# Side-chain swaps in a minibinder against a Sphingomonas DUF3617 protein

The target is a DUF3617 domain-containing protein from Sphingomonas.

Target sequence: MRATIVLAATALALAGCQSAAEKHAAETGEIDVTNAKTDEVTGLIKAASAKTAVQPGLWKATLTIDAVDVGPGADNARQLEIAKGLERDATECRTAEQLKPFDIDRLEKAAGECTFIRYVAKGGKVDARIQCSKPNAPVTTIEIAGTTGATGFDVTTQNTTGVAGRPGYSLVKMRSTGSRVGECPVQAKG

Starting binder: MKKLDFDDLEDFDDLDDITFEDLKKLVDFALTKGSIEIEMFFAYLLSLYLRRRAKKEDEDEEDED

Predicted structure:
Amino acid sequence: MRATIVLAATALALAGCQSAAEKHAAETGEIDVTNAKTDEVTGLIKAASAKTAVQPGLWKATLTIDAVDVGPGADNARQLEIAKGLERDATECRTAEQLKPFDIDRLEKAAGECTFIRYVAKGGKVDARIQCSKPNAPVTTIEIAGTTGATGFDVTTQNTTGVAGRPGYSLVKMRSTGSRVGECPVQAKG
Amino acid sequence: MKKLDFDDLEDFDDLDDITFEDLKKLVDFALTKGSIEIEMFFAYLLSLYLRRRAKKEDEDEEDED
């Protein structure tokens, strides 16, 4: 009964199983969803990946830590000073292997189940708000905004955990920038 | 350098043990990747580290300078 026509049906099923949002993402690299679960967003990012490729090469990149607040009872100036020890300004070669997407399920493993209140990536702009929670832990909200592209990015990220004035609260703001400045030296027609 | 490979974070289910050195290495990895996904992950881990550090400092102040 279930004959070996599966090969043709499998190809059609793959096309038929792809959501409109996934088809759009695959064709354009654009994502624009609200109240989506991590599995849905992961599928969209994967579908978009061929169109959102970052160009390998020599990149100049920075990360700065703009604010830290771990609550009114903490020495937040000290915590900010510690966090600023992580700031970077570097020029590094980015290879195609290194540019493979980071698996967002790792965030969910760490922070609990996530809902993407908004995830917009189009026109070289990114705007996302993610809320994650697990039992007996404060809720985490992550907000990202900025620009991305094949040769550059400029993105701000804010992590807020818990509620201001309550135990377990924290806020971290940071900004990362990068631009492709040339070819990697190892690739000089070797 | 097994602690440097954040692609294998499936083996690190307890992130309460993440260190400042781990975060330094994650920054290098994040800047190499340049993706918003790892930026989210880094921001979360930094927040966790700083909260844990602030709580530990609060608990240890009676015994240490």
């Amino acid at each position: 009964m279930r004959a070996t026509i599966v090969l043709a049906a499998t190809a059609l099923a793959l096309a038929g199983c792809q959501s409109a949002a996934e088809k759009h993402a695959a064709e354009t690299g654009e994502i624009d969803v609200t109240n989506a679960k991590t599995d849905e967003v992961t599928g969209l990012i994967k579908a978009a990946s061929a169109k959102t490729a970052v160009q390998p090469g020599l990149w100049k990149a920075t990360l700065t830590i703009d604010a830290v607040d771990v609550g009114p009872g903490a020495d937040n100036a000290r915590q900010l000073e510690i966090a600023k020890g992580l700031e970077r300004d570097a020029t590094e070669c980015r290879t195609a292997e290194q540019l493979k997407p980071f698996d967002i399920d790792r965030l969910e493993k760490a922070a609990g189940e996530c809902t993407f209140i908004r995830y917009v990536a189009k026109g070289g702009k990114v705007d996302a708000r993610i809320q994650c929670s697990k039992p007996n832990a404060p809720v985490t909200t992550i907000e990202i905004a900025g620009t991305t592209g094949a040769t550059g990015f400029d993105v701000t990220t804010q992590n807020t955990t818990g509620v201001a004035g309550r135990p377990g609260y924290s806020l971290v703001k940071m900004r990362s920038t990068g631009s492709r400045v040339g070819e990697c030296p190892v690739q000089a027609k070797g | 350098m097994k602690k440097l490979d954040f692609d294998d974070l499936e083996d690190f289910d307890d992130l309460d043990d993440i260190t400042f050195e781990d975060l330094k290495k994650l920054v290098d990895f994040a800047l190499t990747k340049g993706s918003i996904e790892i930026e989210m992950f880094f921001a979360y881990l930094l927040s966790l580290y700083l909260r844990r550090r602030a709580k530990k400092e609060d608990e240890d102040e009676e015994d240490e300078d």

All structures and outcomes here are model predictions, untested by experiment.

Trial 1. With the starting design as the parent, the best binder so far, D8E, L50M and R51E keep predicted affinity at baseline. On the binder's second helix, M50 keeps leucine's contact with target V68 and adds Q79 and A83. E51 gives up arginine's hydrogen bonds to target T161 and S170, so gains and losses may cancel. Binder position 8 makes no lasting contact either way. The parent stays.

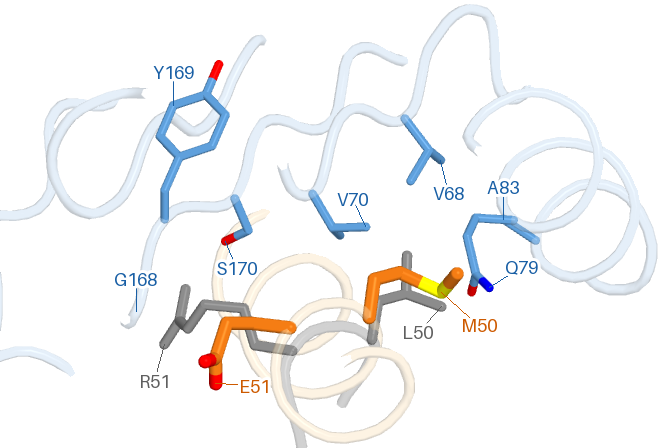
R51E and L50M near target V68, Q79, A83 and S170, with old side chains gray, new ones orange and target residues blue. Here and below, any dashes link polar atoms that lie close in one sampled model; the description keeps to bonds found in a majority of the models.

Trial 2. With D8W and R51T, the modelled complex seems just as tightly bound. W8 finds no stable partner, and the short T51 only grazes target V70 and S170. The hydrogen bonds of binder R51 have now gone twice without a net cost, which suggests they are dispensable. Neither swap is kept.

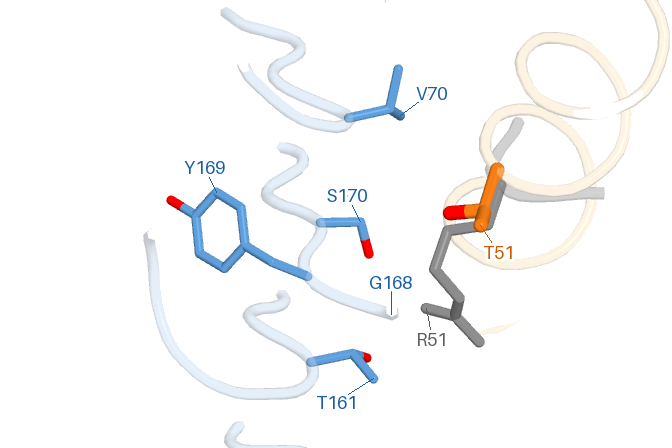
R51T with target V70, T161 and S170.

Trial 3. L9Q, L23M and E57W make predicted binding no different. On the first helix, M23 rests on target L86 as leucine did, a like-for-like hydrophobic exchange. W57 trades a hydrogen bond to target Q79 for a brush with R78, and Q9 loses a marginal contact with target R106. The parent is unchanged.

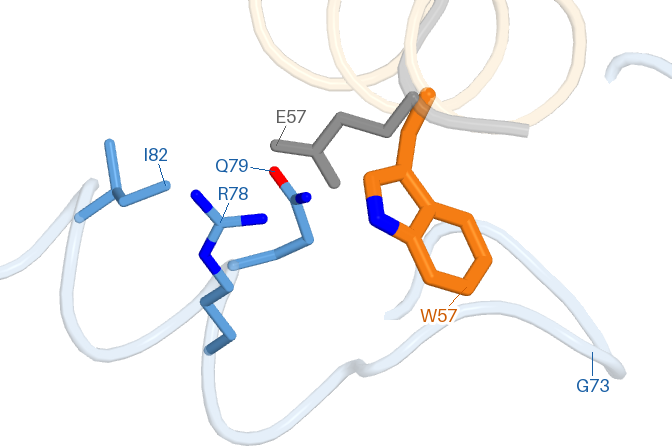
E57W with target R78, Q79 and I82.

Trial 4. As long as F20Y, D28F and R53Y are included, the binder is expected to track the parent closely. Y20 keeps its ring against target I82, G85 and L86 and adds hydrogen bonds to the backbone there. F28 sacrifices a salt bridge with target R88 but removes a negative charge beside E92, while Y53 removes a positive one beside target R78. These effects may offset one another, and none of the swaps is retained.

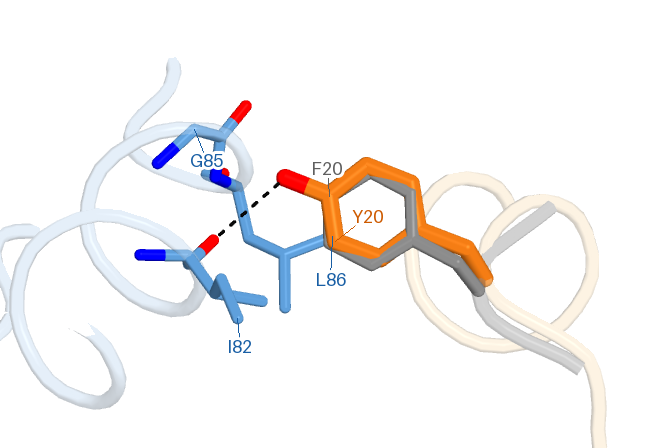
F20Y with target I82, G85 and L86.

Trial 5. Computed binding after E10D, L15T and E39S is on par with the parent's. Binder D10 and D13 form salt bridges with target R106, but T15 largely lets go of target A110. The shorter S39 loses glutamate's hydrogen bond to target S176 and most of its contact with M174. The parent stands.

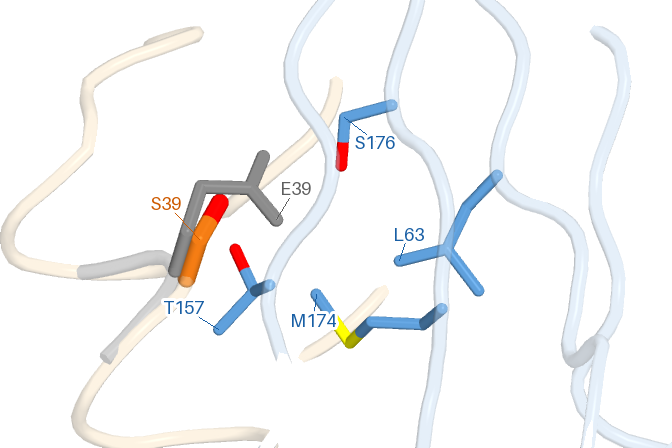
E39S with target T157, M174 and S176.

Trial 6. The predicted effect of F6H, E10I and D13A, judged against the parent, is neutral. All three lie in the binder's N-terminal loop. I10 lies against target R106 and forms a backbone hydrogen bond with it, where glutamate hardly reached. H6 shifts from skimming target R106 to skimming F102, and position 13 stays unengaged. This loop appears to contribute little, and the swaps are dropped.

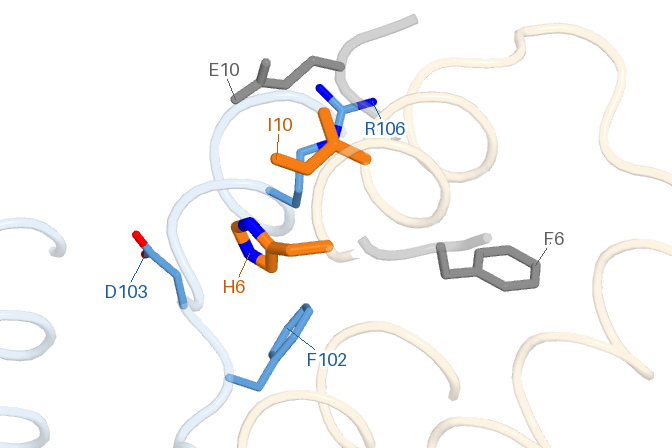
E10I and F6H near target F102 and R106, with the old binder laid onto the new pose.

Trial 7. Relative to the parent, E39V and Y44L lower predicted affinity. Binder Y44 lies across target L107, A110, A111 and T140 and hydrogen-bonds to the A110 backbone, whereas leucine reaches only the two alanines. V39 loses the bond to target S176, but so did serine in trial 5 without a net penalty. The missing ring is therefore the likelier cause, though the pair is not separated. Both are discarded.

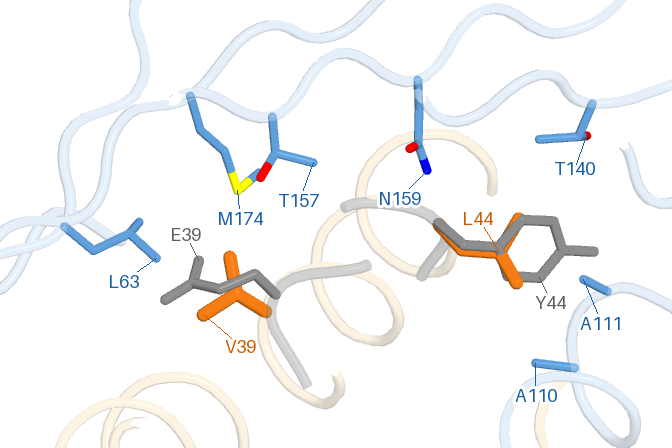
Y44L and E39V with target A110, A111, T140 and M174.

Trial 8. With D7F, L9Q and Y49M, the modelled complex seems more loosely bound. F7 gains a backbone hydrogen bond to target R106, which Q9, like leucine, only skims. M49 loses tyrosine's light touch on target I82, and binder R53 also comes away from I82. L9Q was tolerated in trial 3, pointing toward the other two swaps, but these small changes do not really explain the drop. The parent remains.

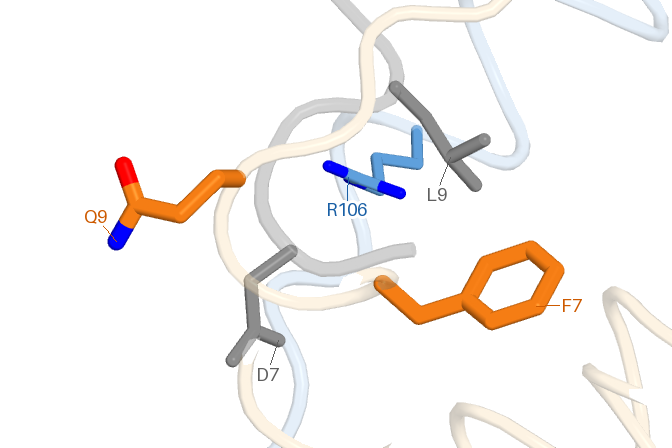
D7F and L9Q with target R106.

Trial 9. L46Y and L50R make predicted binding much weaker. Y46 meets the same target residues as leucine, A83, L86 and V172, but brings a larger ring and a hydroxyl to that nonpolar patch. R50 abandons target V68 and only grazes V70 and Q79. Binder F20 also loses target I82. Crowding at 46, a charge at 50, or both could be responsible, and neither swap survives.

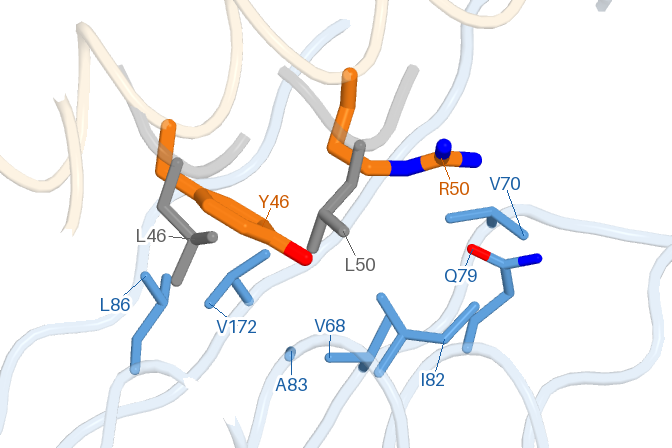
L46Y and L50R with target V68, A83, L86 and V172.

Trial 10. Carrying E39S and E57P, the binder is expected to stay level with the parent. S39 again loses the hydrogen bond to target S176, and P57, toward the end of the second helix, loses the one to target Q79. With no new contacts at either position, both bonds look expendable. The parent is kept.

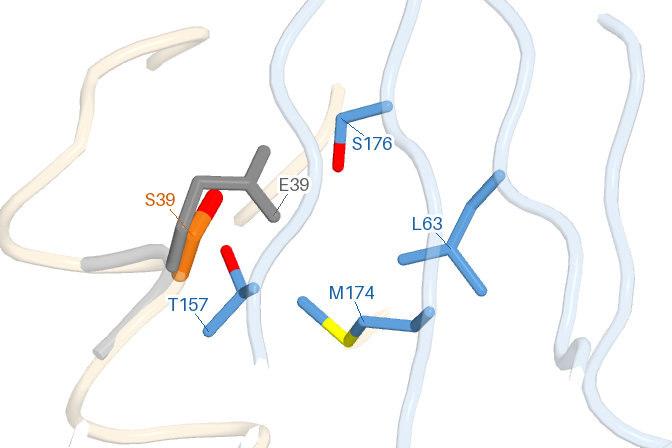
E39S with target L63, T157, M174 and S176.

Trial 11. Predicted binding after D7E, D8N and Y44F matches the parent's. F44 cannot hydrogen-bond to the target A110 backbone, yet still covers L107, A110, A111 and T140. E7 and N8 merely brush target R106. Set beside the leucine of trial 7, this suggests that position 44 needs its ring more than its hydroxyl. Nothing is carried forward.

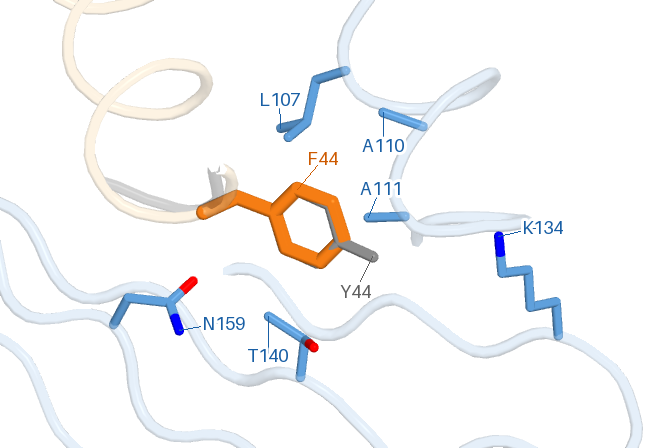
Y44F with target L107, A110, A111 and T140.

Trial 12. The computed effect of L9V, T32A and A43I on binding is an improvement over the parent. Binder A43 touched only target M174, while isoleucine also reaches T157, Q158, N159 and V172, plausibly filling spare room against these strands. V9 settles onto target R106. A32 loses threonine's contact with target Q98 but keeps the backbone hydrogen bond to R94. Position 43 is the most suggestive change, though it is not isolated. All three enter the new parent.

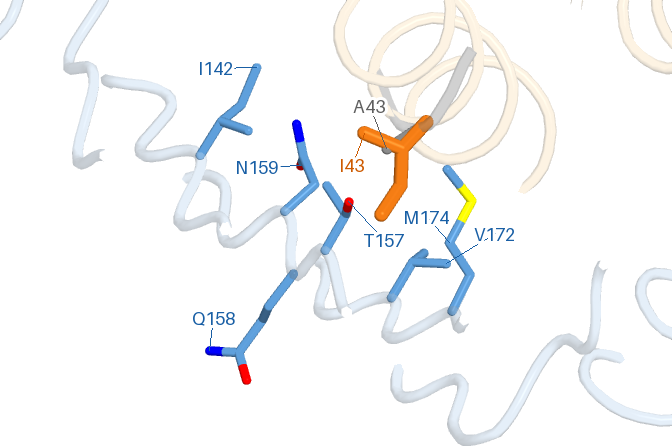
A43I with target T157, Q158, N159, V172 and M174.

Trial 13. Against this parent, L15R and F41I leave predicted affinity at baseline. R15 gives up leucine's contact with target A110. I41 keeps phenylalanine's contacts with target F102 and R106 and also meets L107, so an aliphatic side chain seems adequate here. Neither is adopted.

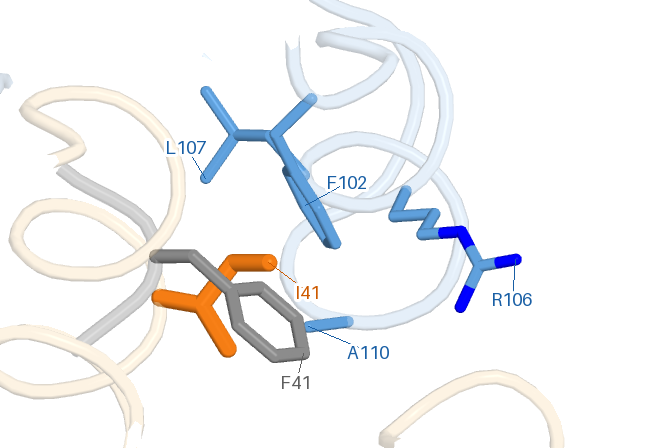
F41I with target F102, R106 and L107.

Trial 14. With V9K and A32Q, the modelled complex seems as tightly bound as before. K9 loses valine's contact with target R106, and Q32 keeps the backbone hydrogen bond to target R94, which needs no particular side chain. Replacing two of the trial 12 residues without a penalty indirectly supports I43 as the source of that gain. The parent stays.

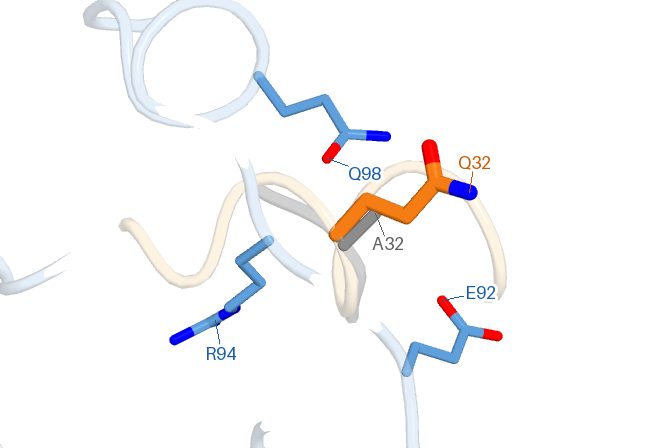
A32Q with target E92, R94 and Q98.

Trial 15. K3H and L31Y make no difference to predicted binding. In the parent, binder L31 leans on target R88. Tyrosine spreads further, over A61, L63, A90 and E92, and hydrogen-bonds to E92. Binder position 3 remains free, while K33 loses its bond to the target K100 backbone. The broader footprint brings no net benefit, and both swaps are set aside.

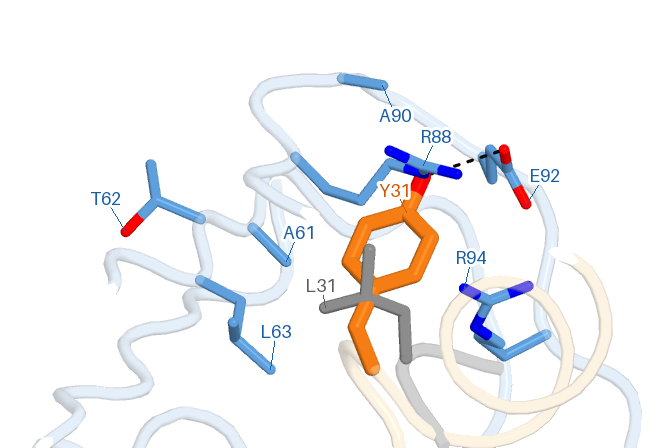
L31Y with target A61, L63, R88, A90 and E92.

Trial 16. With F20Y and L31V included, the binder is expected to outbind the parent. Y20 retains phenylalanine's contacts and adds a hydrogen bond to the target I82 backbone. V31 keeps target R88 and the backbone bond to R94, and gains L63. On the second helix, binder M40 picks up target F102 and F41 picks up L107. F20Y gave no net gain with different partners in trial 4, and L31Y also reached L63, so the credit cannot be assigned. Both swaps are kept.

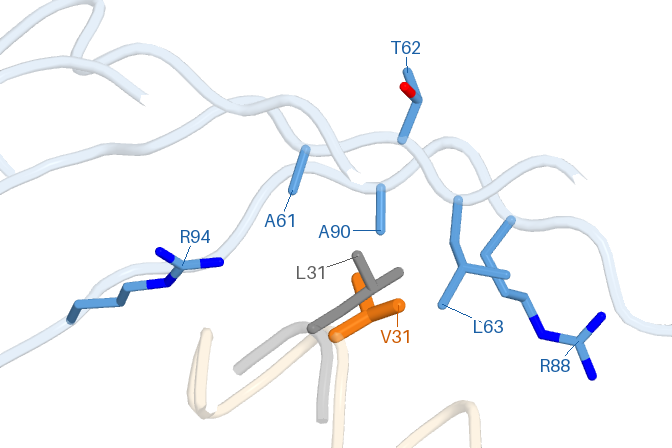
L31V with target L63, R88 and R94.

The best design comes from trial 16 and combines L9V, F20Y, L31V, T32A and A43I. It has a confidently modelled interface and is predicted to bind better than the start.

Final binder: MKKLDFDDVEDFDDLDDITYEDLKKLVDFAVAKGSIEIEMFFIYLLSLYLRRRAKKEDEDEEDED

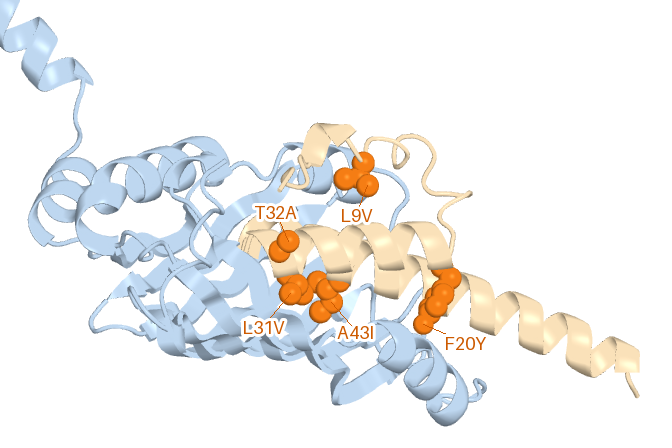
The final complex, with the target pale blue, the binder pale orange and side chains that differ from the start as orange spheres.

For this target, the predictions favor a largely hydrophobic face on the binder's second helix. That means isoleucine at 43 against target T157, N159, V172 and M174, an aromatic ring at 44 over target L107, A110 and T140, leucine at 46 against target A83 and L86, and leucine or methionine at 50 on target V68. Binder M40 and F42, never varied, complete this face, and 41 accepts phenylalanine or isoleucine. On the first helix, the favored pairing is tyrosine at 20 against target I82 and valine at 31 against target L63 and R88.

The side-chain hydrogen bonds at binder 39, 51 and 57 appear optional, and much of the N-terminal loop tolerates change. The combinations to avoid are Y44L with E39V, D7F with L9Q and Y49M, and above all L46Y with L50R, which puts bulk and charge against the target's nonpolar surface.